A tryptophan on the target's looping tail offers a binder a broad aromatic surface, beside helices that mix greasy patches with charged side chains. The target is the F-actin monooxygenase MICAL1 from Elasmobranchii (sharks and rays), possibly just one domain of it, and the binder is an 88-residue minibinder.

Target sequence: MMQSWFTLVQDKNKLLNEESELMISARELELQDQKSRLEQELRRYMDMDASLKTKEDKLEEERIFQEMIEVVKMRDRLVTVLEQQRLQEMEQHAVLVPGAAAKDLSTSASITWT

Starting binder: SMEELFKEGLRLGSIEFLDVVNAIYRGLKKGKPQVLYISKNAYVELDKENNKALVLAKAKDRSPEAEKEIKAFKLAAELAEKILEEEQ

Here is the predicted structure of the unmutated complex.
Amino acid sequence: MMQSWFTLVQDKNKLLNEESELMISARELELQDQKSRLEQELRRYMDMDASLKTKEDKLEEERIFQEMIEVVKMRDRLVTVLEQQRLQEMEQHAVLVPGAAAKDLSTSASITWT
Amino acid sequence: SMEELFKEGLRLGSIEFLDVVNAIYRGLKKGKPQVLYISKNAYVELDKENNKALVLAKAKDRSPEAEKEIKAFKLAAELAEKILEEEQ
């Protein structure tokens, strides 16, 4: 009896946090896919003979470039949001479990040249 | 220009070029970490105060592929610096 309400509140909060992390991860996958599509399109323009590019081609090339820069900025915002969420969780619960220390999310863009 | 740096980086680098740009951009923006270990061939020292990312080779004896990668990292550093400059 005494644990049922408290347990339900804790379970609900845990589920909401898990849902938020899933939404952020899904958005990151969307940004990765957008990056890949934009890179493919930009490479098409890069392979064109520059003397054959129309004014419209150059404008579209610039638009694609600007969109890719926005992907870089948005990925940073998502990582920042996730870091803030995890810091808030740690502050609310105090670190009672040795392995519960926050992960550095700057490594979520783990880069390995292959 | 930023666009030219970006295109040259894509020609030299793998599909990971933008991930390197993103890592340097974030590190410069936060001011931490001060060093990024992003591959076996190179690391990057970050200086937020001067908005500067310095790419340093790890090994003296480098393959042609490693030289291309280091050049791509240097372009990524320049691009990240310029993105931050534009924001200010």

All structures and outcomes here are computed predictions, not laboratory measurements. Each variant is made from the working design, the best so far. Replacements are always in the binder, and the residues they touch belong to the target.

## S14I and N22I

Q: Loop residue S14 rests against target W113, and N22, in helix 2, against V72. How does the S14I/N22I variant stack up against the starting design?

A: Behind it in predicted binding. The binder shifts, and I22 touches V72 and R75 while I14 has no steady partner. Binder L18 trades target M68 for V72, and binder Y25 loses K73, so the added greasy bulk may disturb neighboring contacts.

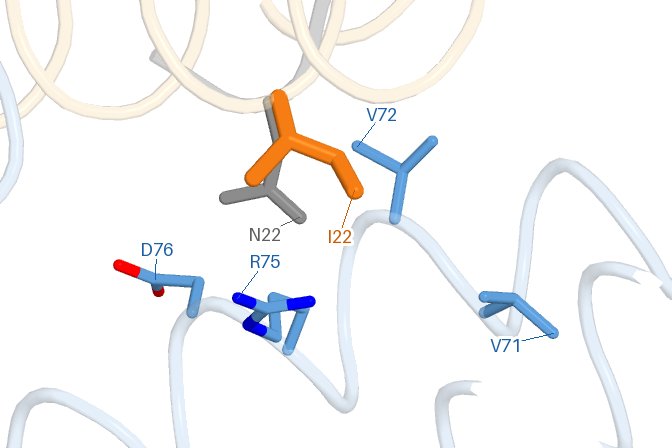
N22I, with the old side chain gray, the new one orange, and target V71, V72, R75 and D76 blue. Here and below, any dashes link polar atoms that lie close in one sampled model; the text follows the consensus of the predictions, so the two can differ.

## G13L and R26Y

Q: Loop residue G13 grazes target R43 and W113. R26, in helix 2, forms salt bridges with D76 and E83 and a hydrogen bond with T80. True or false: G13L with R26Y weakens predicted binding.

A: True, by a lot. The binder moves, Y26 meets K73 and R75 instead, and L13 holds nothing steadily. Binder K30 also loses E83. Abandoning both target acids is a likely cost.

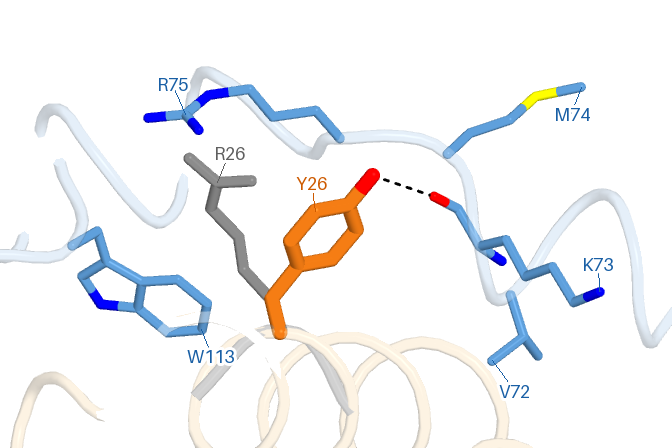
R26Y near target V72, K73 and R75, with the old binder laid onto the new pose.

## K7E and I15L

Q: K7, in helix 1, lies against target M46 and pairs with E61, while loop residue I15 brushes K35 and E39. How do K7E and I15L affect the binder?

A: It probably underperforms the working design. E7 keeps M46 but puts a negative charge beside E61, and L15 remains peripheral. Turning attraction into repulsion plausibly explains the decline.

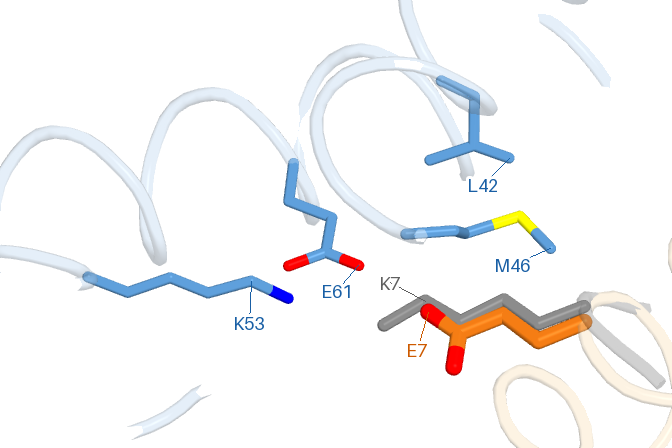
K7E beside target M46, K53 and E61.

## F6V and R11I

Q: In helix 1, F6 nestles among target L42, F65 and M68, and R11 leans on M46. Does the F6V/R11I variant gain or lose affinity?

A: It loses a great deal of predicted affinity, and no reliable bound arrangement emerges. Valine may be too small for the patch the ring covers, though R11I could contribute.

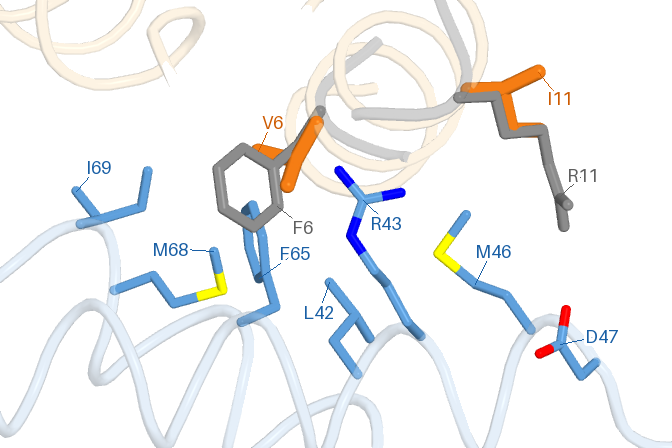
F6V and R11I with target L42, M46, F65 and M68.

## L10I and F73K

Q: L10, in helix 1, touches target E39, L42 and M46, and F73, in helix 3, touches W113. Where does the L10I/F73K variant stand against the working design?

A: Far behind in predicted binding, with no dependable placement on the target. Isoleucine branches near the backbone and may fit poorly, while lysine puts a charge where a ring may support both fold and interface.

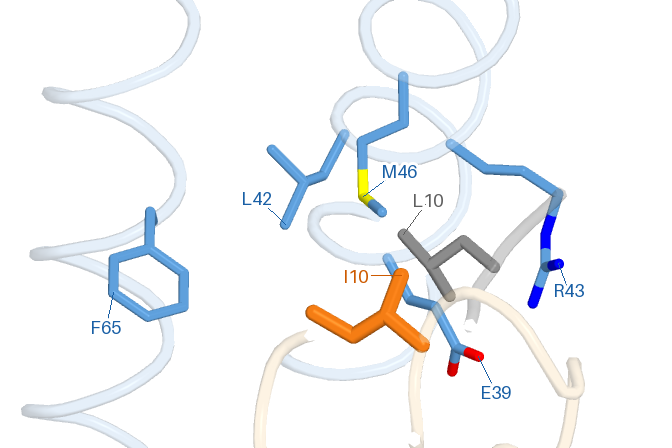
L10I among target E39, L42, R43 and M46.

## M2F and Y25W

Q: M2, in helix 1, meets target F65, and Y25, in helix 2, lies across V72, K73 and D76. True or false: M2F with Y25W makes a weaker binder.

A: True, it is predicted to be much weaker. Its position is too uncertain to read contacts from, but both side chains grow, so crowding is possible.

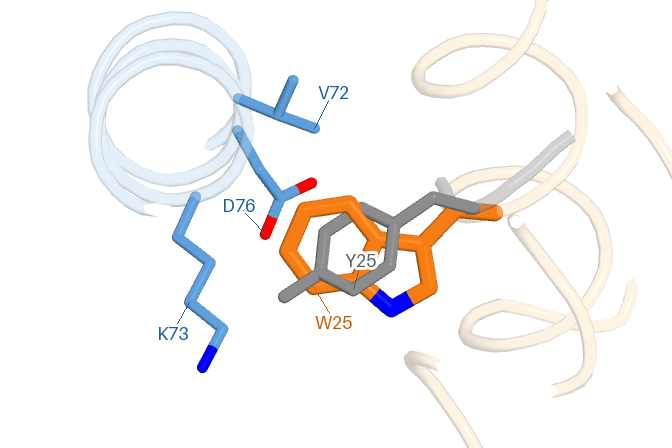
Y25W beside target V72, K73 and D76.

## L18D and I83F

Q: L18, in helix 2, sits against target K35 and M68, and I83, in helix 3, against I69. What do L18D and I83F do to the binder?

A: It probably falls far short of the working design, and the modelled complex is unreliable. Burying aspartate near M68 is likely costly, and phenylalanine may crowd I69.

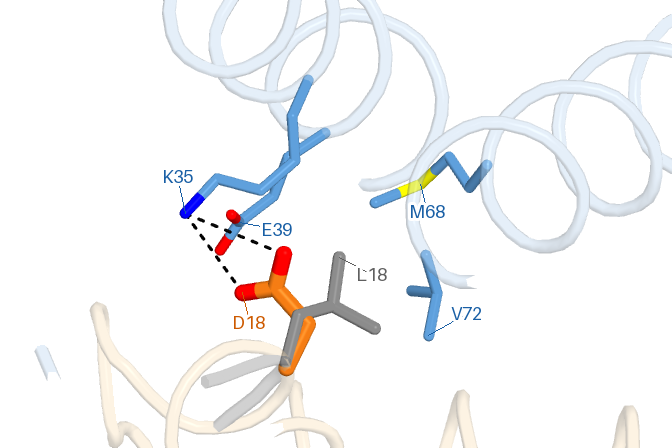
L18D with target K35, E39, M68 and V72.

## L10T and E69Y

Q: L10 covers target E39, L42 and M46, while E69, in helix 3, touches W113. Is affinity gained or lost with L10T and E69Y?

A: Predicted affinity drops sharply, and the binder finds no convincing seat. Threonine, like isoleucine, branches early and suits helices less well than leucine, although neither replacement is tested alone.

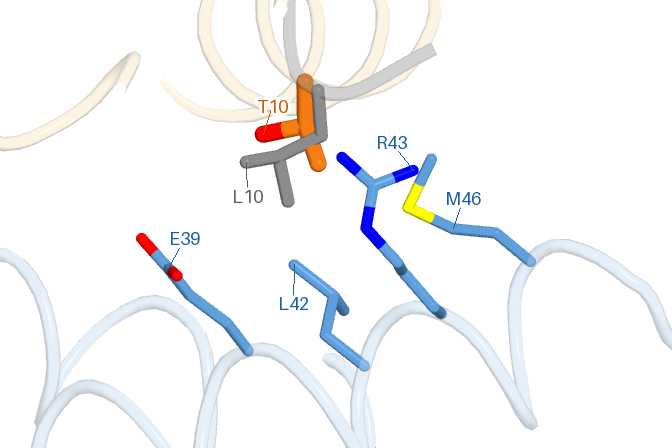
L10T among target E39, L42, R43 and M46.

## F17T and V20E

Q: In helix 2, F17 and V20 both contact target W113, and V20 also meets I111. How does the F17T/V20E variant compare with the working design?

A: It trails in predicted binding. Neither new residue keeps a steady contact, suggesting that these polar side chains offer the tail's greasy residues too little.

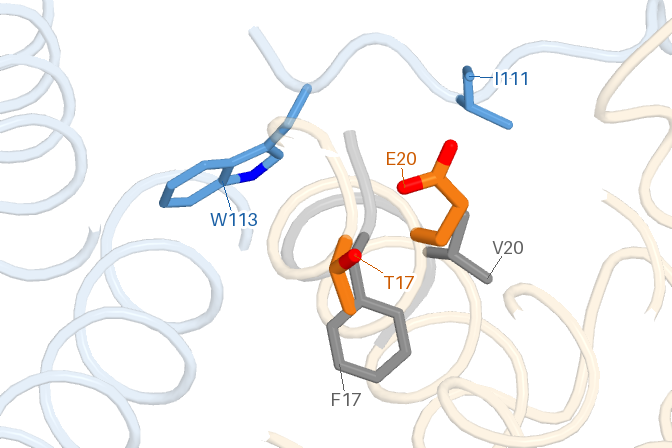
V20E and F17T near target I111 and W113.

## K29R and Q34G

Q: K29, in helix 2, forms a salt bridge with target D76, and loop residue Q34 has no lasting partner. True or false: K29R with Q34G weakens binding.

A: False, predicted binding strengthens, and this becomes the working design. R29 keeps the bridge and adds a hydrogen bond to T80, plausibly because arginine's broad tip can serve both. G34 makes no steady contact but could affect the loop's shape.

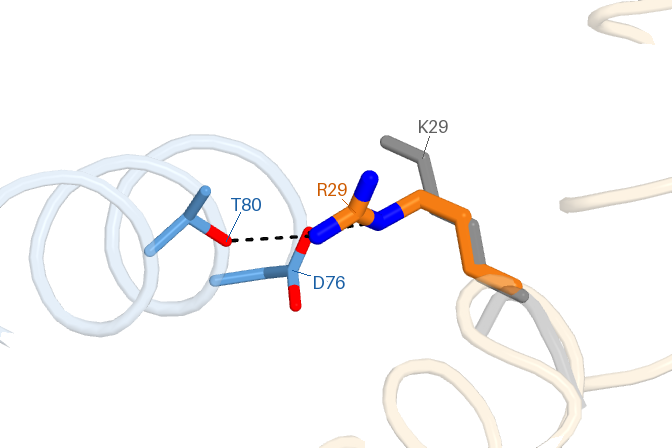
K29R beside target D76 and T80.

## N22D and I83L

Q: N22 rests on target V72, and I83 on I69 and K73. How does the binder fare with N22D and I83L?

A: It probably underperforms the working design. D22 bridges to K35 and R75, but binder D19 loses R75, binder R29 loses T80, and L83 keeps only I69. The new acid may compete with its neighbor D19.

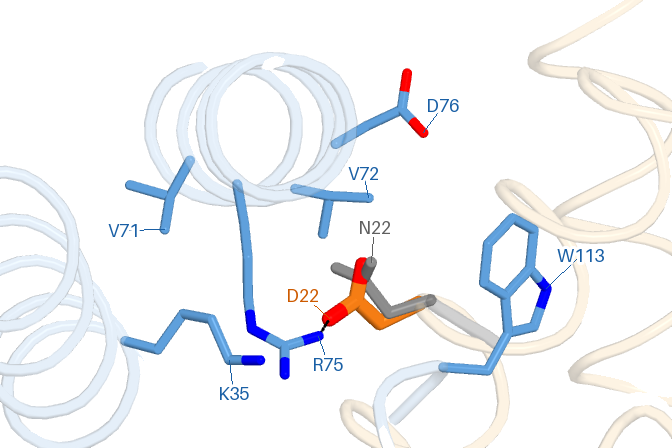
N22D with target K35, V72 and R75.

## F6Y and R11K

Q: F6 occupies the patch of target L42, F65 and M68, and R11 touches M46. Do F6Y and R11K raise or lower affinity?

A: They lower predicted affinity. Both residues keep their partners, but binder L10 loses target E39 and L42. Tyrosine's hydroxyl may be awkward in this greasy spot.

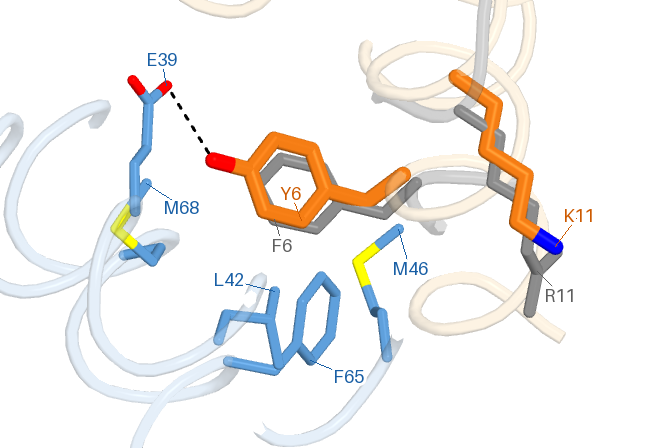
F6Y and R11K with target L42, M46, F65 and M68.

## F6Y and K7R

Q: Next to F6 and its greasy patch, K7 contacts target M46 and E61. How does the F6Y/K7R variant measure up?

A: Behind the working design in predicted binding. Y6 keeps the patch and R7 the salt bridge, so the contacts offer little explanation. F6Y, shared with the previous variant, is the natural suspect.

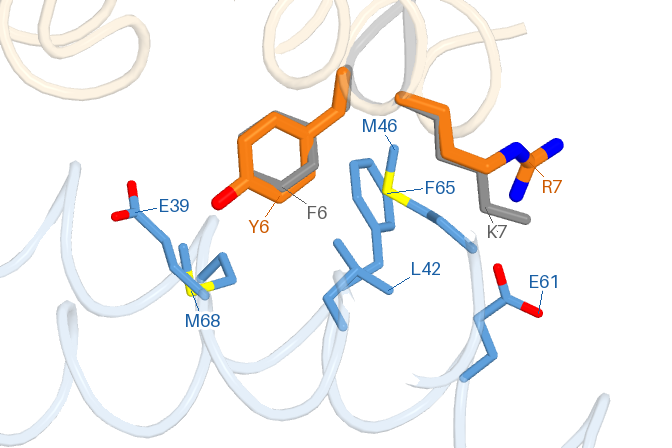
F6Y and K7R with target L42, M46, E61 and F65.

## E3T and F6W

Q: E3, in helix 1, touches target F65 near the like-charged E61, and F6 spans L42, F65 and M68. True or false: E3T with F6W weakens binding.

A: True, as modelled. T3 gains a hydrogen bond to E62, but W6 loses L42, and binder L18 moves from target M68 to V72. The larger ring may fit less neatly.

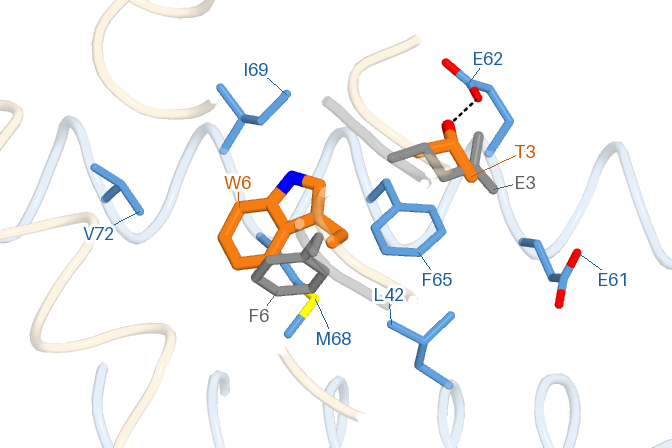
F6W and E3T with target L42, E62, F65 and M68.

## L18M and R26H

Q: L18 touches target K35 and M68, and R26 bridges to D76 and E83. What is the effect of L18M with R26H?

A: The variant probably outperforms the working design, and takes its place. M18 keeps both partners, while H26 hydrogen-bonds to both acids and lies against V79. The binder shifts, so that its N22 bonds to the backbone of target V72, its A23 backbone bonds to W113, and its K32 pairs with E83. Compact histidine and flexible methionine may together allow better seating.

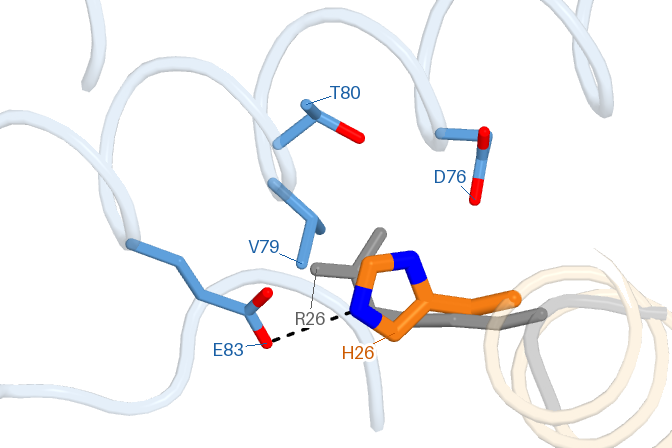
R26H among target D76, V79, T80 and E83.

## K30R and I38E

Q: K30, in helix 2, only skims target T80, as I38, in strand 1, does S110 and I111. Does the K30R/I38E variant gain or lose affinity?

A: Neither, predicted affinity is about the same, and the working design stays. R30 grazes T80 and Q84, and E38 has no steady partner. Both positions seem peripheral.

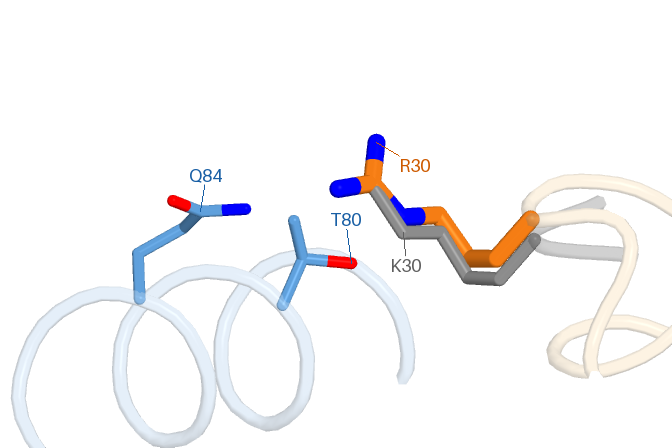
K30R near target T80 and Q84.

## E3L and E16D

Q: E3 touches target F65 close to the acids E61 and E62, and E16, in helix 2, brushes I111. How does the E3L/E16D variant stack up?

A: Roughly level in predicted binding, so it is not kept. L3 rests on E61 and F65 without repulsion, while D16 pairs with K35 but approaches E39. Contacts elsewhere come and go, and the effects may cancel.

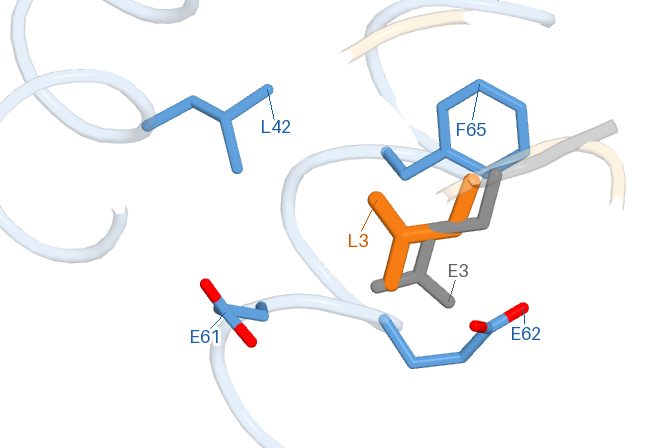
E3L beside target E61, E62 and F65.

## What the target wants

The best design carries L18M, R26H, K29R and Q34G. It is predicted to bind far better than the start, with a confidently modelled interface.

Final binder: SMEELFKEGLRLGSIEFMDVVNAIYHGLRKGKPGVLYISKNAYVELDKENNKALVLAKAKDRSPEAEKEIKAFKLAAELAEKILEEEQ

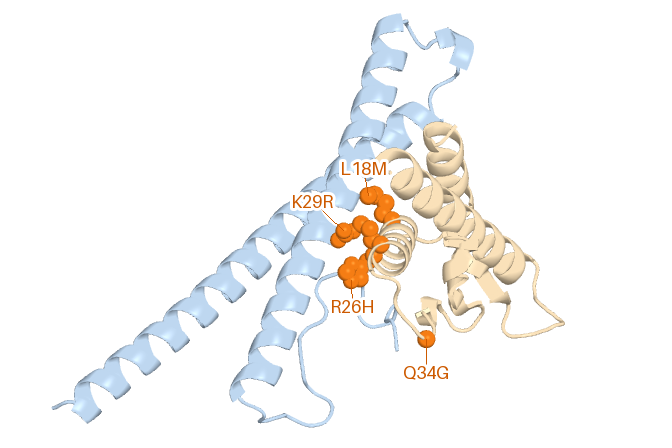
The final complex, with the target pale blue, the binder pale orange, and side chains that differ from the start as orange spheres.

Because replacements come in pairs, preferences at single positions are inferences. On binder helix 1, the predictions favor phenylalanine at 6 and leucine at 10 over target L42, M46, F65 and M68, with a positive charge at 7 facing E61.

On helix 2, they favor a greasy side chain such as methionine at 18, aspartate at 19 for target K35 and R75, and asparagine at 22 and tyrosine at 25 against V72. Histidine at 26 and arginine at 29 supply polar partners for target D76, T80 and E83. In the final model, binder V35, L36 and Y37 hold the tail around target W113 through backbone hydrogen bonds and packing.

The predictions discourage resizing the ring at binder position 6 or giving it a hydroxyl, early branching at 10, acids at 7, 18, 20 or 22, tryptophan at 25 and tyrosine at 26. They favor keeping the greasy fit intact while refining the hydrogen bonds around the target's acids.